# Mutating a nanobody against a lipoyl-binding domain

The surface this nanobody covers is a β-strand of alternating acidic and hydrophobic residues, plus the neighbouring loops, on a lipoyl-binding domain-containing protein from Candidatus Phytoplasma phoenicium.

Target: MSQQIKFYEVVEGISEGTIISFKVKVGDTVQEGDSIVSIETDKVEVEIPSPQTGVITSILAKEGQVVQVGDLLAEIE

Starting nanobody: QVQLQESGGGLVQPGGSLRLSCAASGSILALKNVGWYRQDPGKGRELVALIRGGGSTDYAGSVKGRFTISRDNAKNTVYLEMSSLKPEDTAVYYCNAKKTVTPYLIAVFWGQGTQVTVSS

Predicted complex (target, then binder):
């Protein structure tokens, strides 16, 4: 089952963040809850966990990139 | 807001021992996992040891058998016991903690770091 990994609305008043690093590469197998990417926001550093166990099929953002809430960051199957 | 305070760093001879402490403040009673990272100038931080909420641990290969991570939940403190120290262990050591805030968000906290210097 393919799923999208997005920069979700996470803290009131935060609409954007900067990608610090991806913790995975395309082709990596991850378990549900594993950290996929870390993001620096104005108020807090956060990590976005995998919504499922599976294989990372795409990475759609780059380290250093400013992303907005709702942006697609990666895909997993 | 969680704050992490490292202590226990310093100068030690090769073969020596140090115990690092990471004391937490605020509401970290349910920390997901806590780890120690180290960093040489100009390099990224690398994982040294990790302890998870269930008590399982992982270690970098270079420190396995020499370092032991442990946790005292009543004191909100994680320890790194370092023995048989080598000059290669010289680095700034950072405590890192993670807290699951929602199913879609993990908050990440870092301490300010403590210097460990192993010098002959």
């Amino acid at each position: 089952m393919s799923q999208q990994i997005k920069f979700y609305e996470v803290v009131e008043g935060i609409s954007e963040g900067t990608i610090i690093s991806f913790k995975v590469k395309v082709g990596d197998t991850v378990q549900e809850g594993d950290s996929i990417v870390s993001i620096e926001t104005d108020k807090v550093e956060v990590e976005i966990p995998s919504p499922q166990t599976g294989v990372i099929t795409s990475i759609l953002a780059k380290e250093g990139q400013v992303v907005q809430v709702g942006d697609l960051l990666a895909e997993i199957e | 807001q969680v704050q992490l305070q490292e202590s226990g760093g310093g100068l030690v001879q090769p073969g020596g021992s140090l115990r690092l402490s990471c004391a937490a403040s605020g509401s970290i009673l349910a920390l997901k996992n806590v780890g120690w990272y180290r960093q040489d100038p100009g390099k990224g931080r690398e994982l040294v040891a990790l302890i998870r909420g269930g008590g399982s641990t992982d270690y970098a290969g270079s420190v396995k058998g020499r370092f032991t991570i442990s946790r005292d939940n009543a004191k909100n403190t994680v320890y790194l016991e370092m023995s048989s120290l080598k000059p290669e262990d010289t680095a700034v050591y950072y405590c890192n903690a993670k807290k699951t805030v929602t199913p879609y968000l993990i908050a990440v906290f870092w301490g300010q770091g403590t210097q460990v210097t192993v010098s002959s």

All structures and binding effects here are computed, so treat them as plausible guesses rather than measurements. Numbering is sequential along each chain, not an antibody scheme. Each mutant is made from and compared with the parent sequence, the best design so far.

## Y to F at position 104, I to F at 106, V to T at 108

In the binder's CDR3 loop, Y104 rests on target Y8. I106 and V108 form backbone hydrogen bonds with target E47 and E45, respectively. Computed binding drops sharply. No reliable complex emerges, and the cause is unresolved.

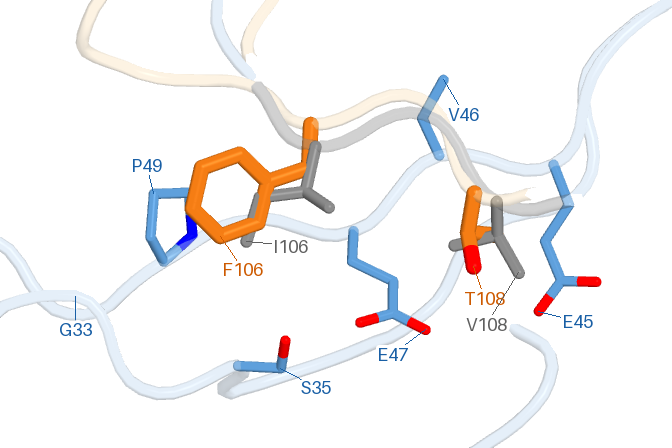
I to F at 106 and V to T at 108 (old gray, new orange), near target E45, E47 and P49 (blue). Throughout, dashed lines are the polar contacts of just the one model drawn; the text follows the consensus of the predictions, so the two can differ.

## I to Y at position 106, V to N at 108

I106 covers target E47 and P49, while V108 lies across E45, V46 and E47. The pair is predicted to be harmful. Placement is uncertain, but polar asparagine may suit this strand less than valine does.

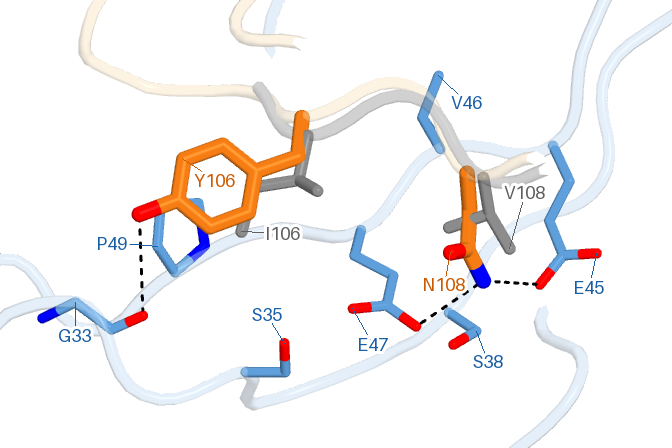
I to Y at 106 and V to N at 108, near target E45–E47.

## K to Y at position 32, L to F at 105, I to Y at 106

K32, in CDR1, grazes target G33; L105 contacts V10 and V46; I106 covers E47 and P49. Computed binding is essentially unchanged, and the parent sequence stays.

F105 additionally reaches target F7, Y8 and I48, and Y106 adds a hydrogen bond to G33's backbone. However, Y32 makes no lasting contact, and binder W110 loses its hydrogen bond to target E45. Gains and losses may cancel.

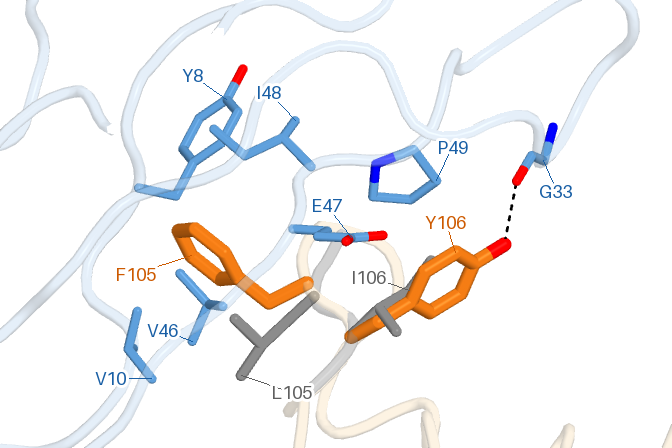
L to F at 105 and I to Y at 106, near target Y8, G33 and I48.

## L to G at position 105, I to Q at 106, A to V at 107

L105 and I106 supply hydrophobic packing, while A107 brushes target V44 and E45. Predicted binding falls steeply. The binder has no convincing position, plausibly because glycine removes the side chain covering target V10 and V46.

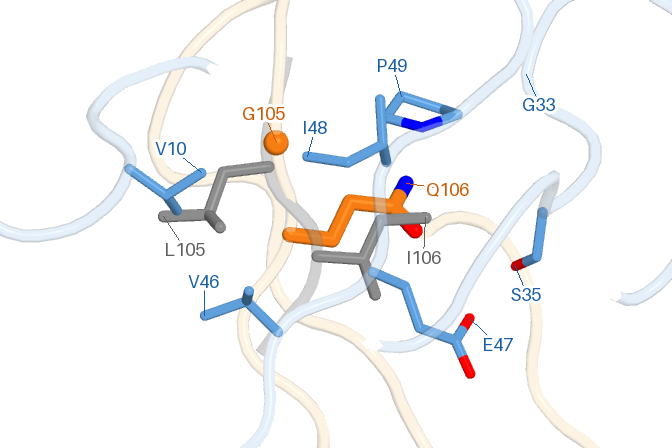
L to G at 105 and I to Q at 106, near target V10, V46 and E47.

## P to G at position 103, Y to K at 104

P103 skims target P49, and Y104 leans on Y8. These mutations are predicted to be very harmful. With no dependable complex to inspect, one guess is that trading rigid proline for glycine loosens CDR3.

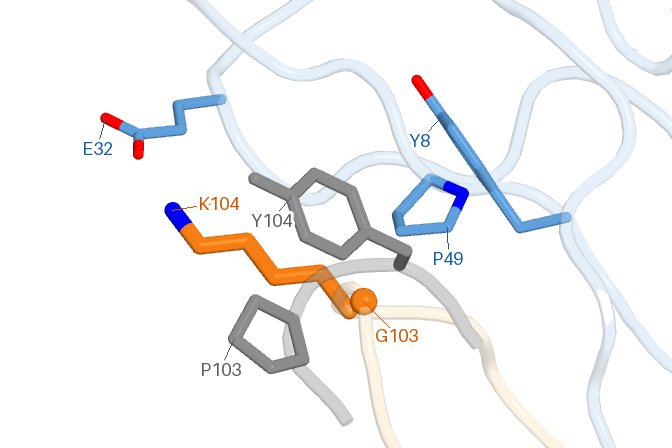
P to G at 103 and Y to K at 104, near target Y8 and P49.

## Y to R at position 104, L to I at 105, V to Y at 108

The original residues touch target Y8, the V10/V46 patch and E45–E47, respectively. Computed binding goes far down. The contacts are too uncertain to explain why.

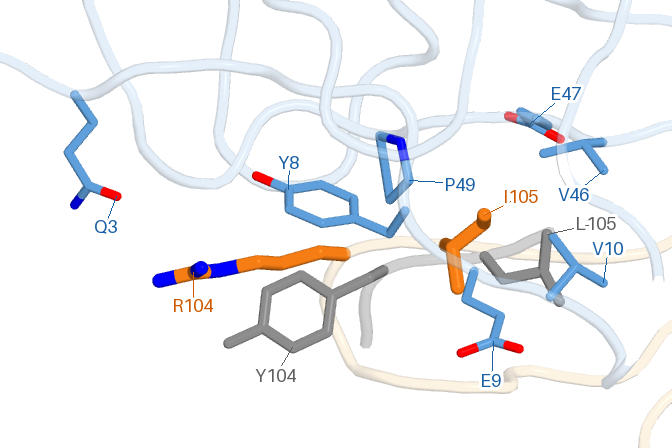
Y to R at 104 and L to I at 105, near target Y8, V10 and V46.

## A to R at position 107, V to Q at 108

A107 hardly reaches target V44 and E45, whereas V108 sits against the strand. The predicted loss is large. No clear binding arrangement appears; long polar side chains may be poor partners for target V44 and V46.

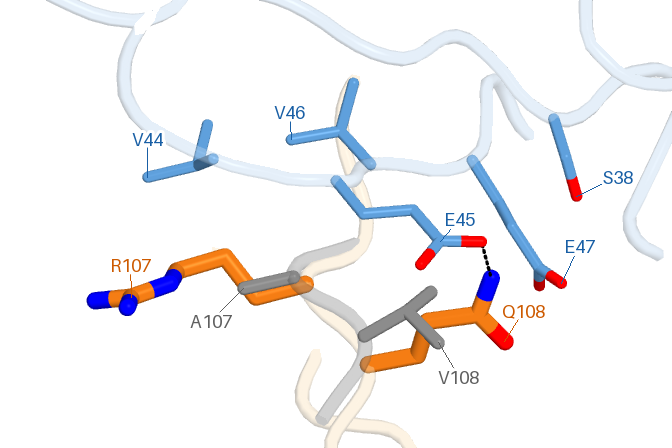
A to R at 107 and V to Q at 108, near target V44–E47.

## L to A at position 29, K to R at 32, Y to S at 104

L29 has no consistent contact, K32 grazes target G33, and Y104 meets Y8. Computed binding goes up, and this mutant becomes the parent sequence.

R32 hydrogen-bonds to G33's backbone, S104 still meets Y8, and A29 remains unengaged. Arginine's longer reach may help, though no mutation is tested alone.

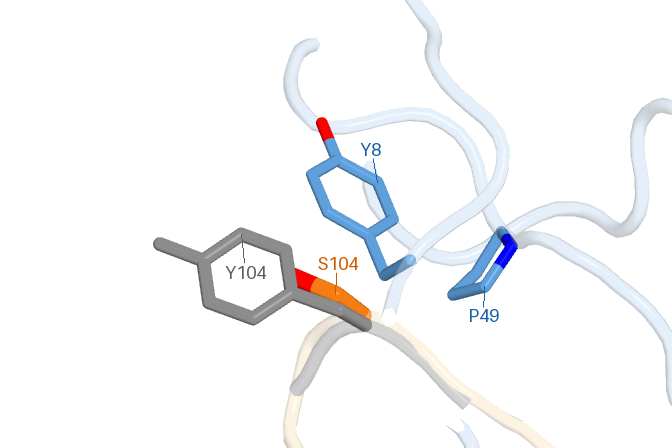
Y to S at 104, near target Y8 and P49.

## N to S at position 33, A to L at 107

Binder N33 makes no stable contact, and A107 only brushes target V44, E45 and V46. The pair is predicted to be helpful and joins the parent sequence.

L107 now nestles against V44, while S33 stays unengaged. Added hydrophobic packing is a likely reason, although S33 could contribute indirectly.

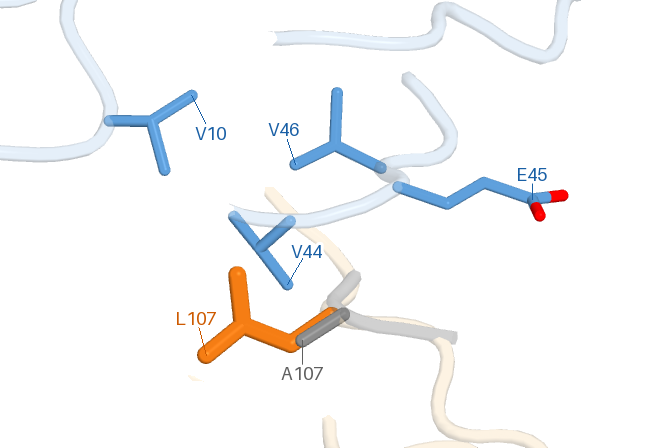
A to L at 107, near target V44–V46.

## I to F at position 106, L to F at 107, F to L at 109

I106 covers target E47 and P49; L107 presses on V44, which F109 grazes. Computed binding declines heavily.

F106 keeps the same partners, F107 adds target V10 and V46, and L109 loses touch. These contacts do not explain so large a drop.

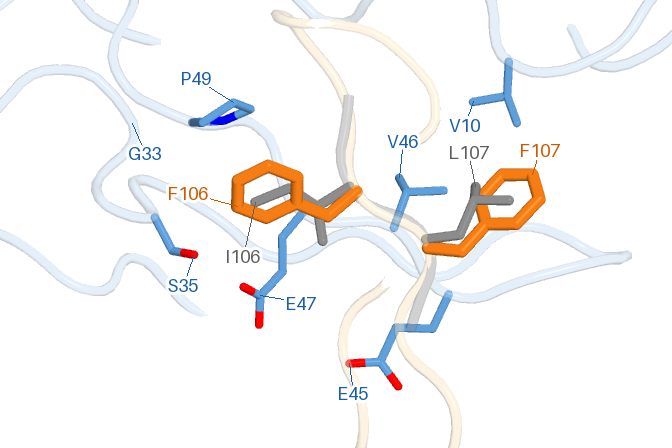
I to F at 106 and L to F at 107, near target V10, V46 and P49.

## S to T at position 104, I to F at 106

S104 touches target Y8, and I106 lies over E47 and P49. This mutant is predicted to bind far more weakly. Both positions retain their contacts, leaving the loss unexplained, although every mutant carrying F106 so far fares badly.

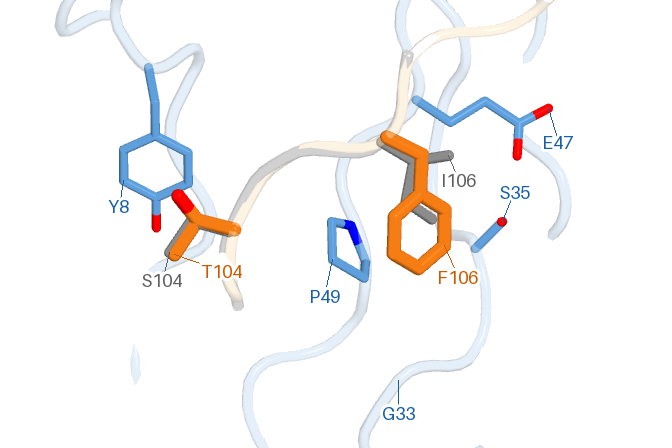
S to T at 104 and I to F at 106, near target Y8, E47 and P49.

## S to T at position 104, V to M at 108

S104 meets target Y8, and V108 spans E45–E47. Computed binding plunges. M108 keeps the backbone hydrogen bond but loses target V46, suggesting that compact valine fits better. T104 still touches Y8 but could share the blame.

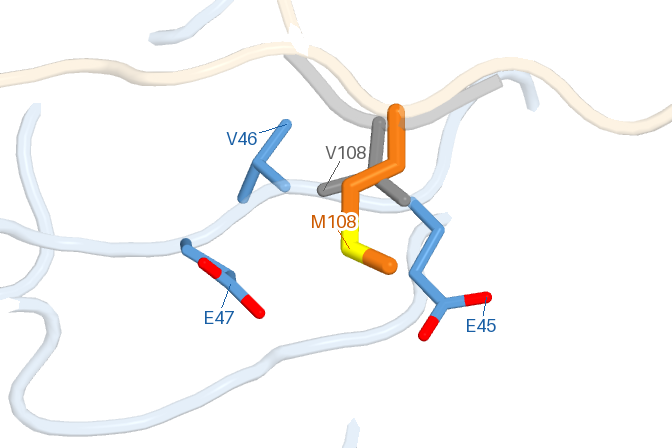
V to M at 108, near target E45–E47.

## L to E at position 105, L to Y at 107, V to I at 108

Together, the old residues cover target V10 and V44–E47. The combination is predicted to be strongly harmful. Its geometry is unreliable, but glutamate probably suits neither the hydrophobic patch nor the acidic strand nearby.

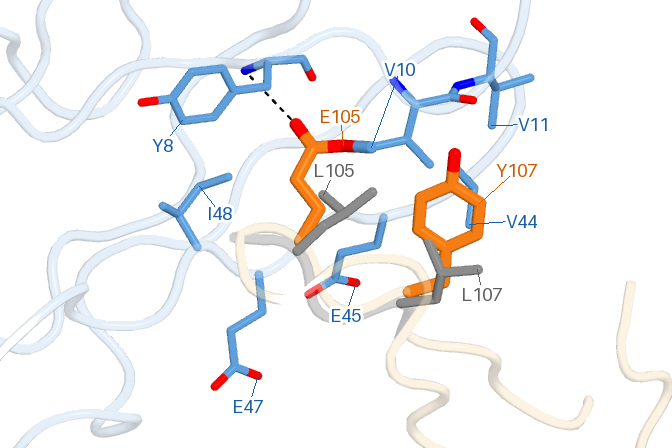
L to E at 105 and L to Y at 107, near target V10 and V44.

## R to K at position 32, S to L at 104

R32 hydrogen-bonds to target G33, and S104 contacts Y8. Computed binding goes down. L104 still contacts Y8, but K32 merely grazes G33, supporting a role for arginine's hydrogen bond without isolating it.

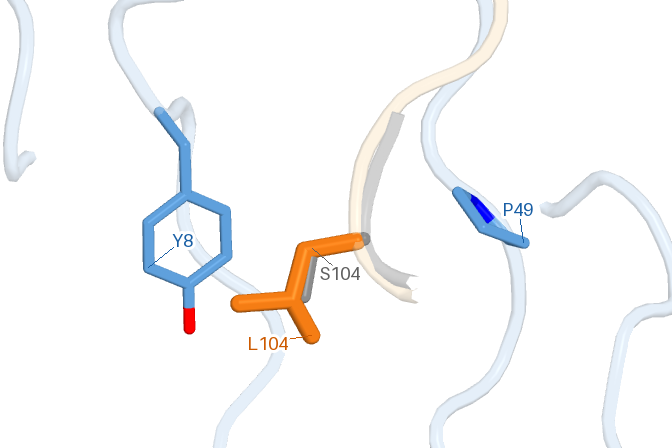
S to L at 104, near target Y8 and P49.

## K to N at position 98, S to F at 104, I to V at 106

K98 forms a salt bridge with target E47, S104 meets Y8, and I106 covers E47 and P49. Predicted binding is much weaker. F104 and V106 preserve their contacts, while short, neutral N98 scarcely reaches E47. The lost charge pair is the likeliest cause.

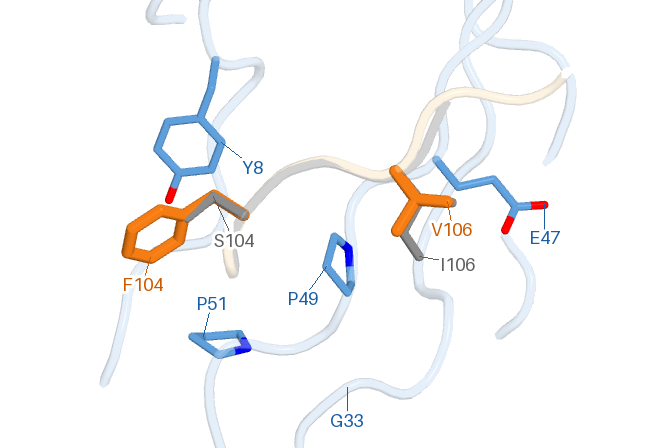
S to F at 104 and I to V at 106, near target Y8, E47 and P49.

## R to N at position 32, L to P at 105, L to M at 107

R32 bonds to target G33, and the leucines cover V10, V44 and V46. A large fall in computed binding follows. The binder cannot be placed confidently; proline may distort the backbone beside the paired strand.

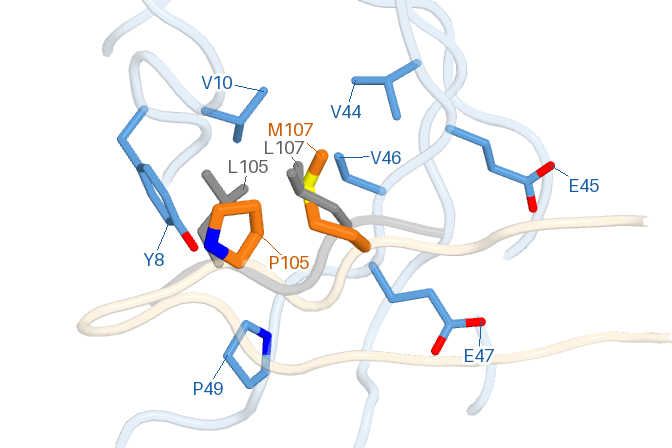
L to P at 105 and L to M at 107, near target V10, V44 and V46.

## What this target wants

The best design carries A29, R32, S33, S104 and L107. It is predicted to bind far better than the start, with moderate confidence in its interface.

Final nanobody: QVQLQESGGGLVQPGGSLRLSCAASGSIAALRSVGWYRQDPGKGRELVALIRGGGSTDYAGSVKGRFTISRDNAKNTVYLEMSSLKPEDTAVYYCNAKKTVTPSLILVFWGQGTQVTVSS

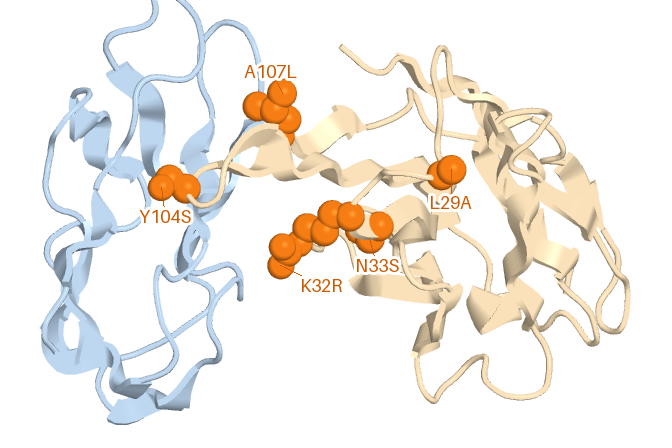
The final complex, with target pale blue, binder pale orange and mutated side chains as orange spheres.

The predictions favor a CDR3 that pairs backbone to backbone with target E47 and E45 through β-branched, hydrophobic I106 and V108. Leucines at binder positions 105 and 107 cover target V10, V46 and V44, with phenylalanine at 105 tolerated in one combination. Around this core, they favor positive K98 against target E47, hydrogen bonds from R32 to target G33 and W110 to target E45, and a small serine at 104 beside target Y8.

Because the mutations always come in groups, the warnings are tentative. The predictions argue against glycine, proline or negative charge at binder position 105, phenylalanine at 106, polar or larger replacements for V108, and removing the charge at 98.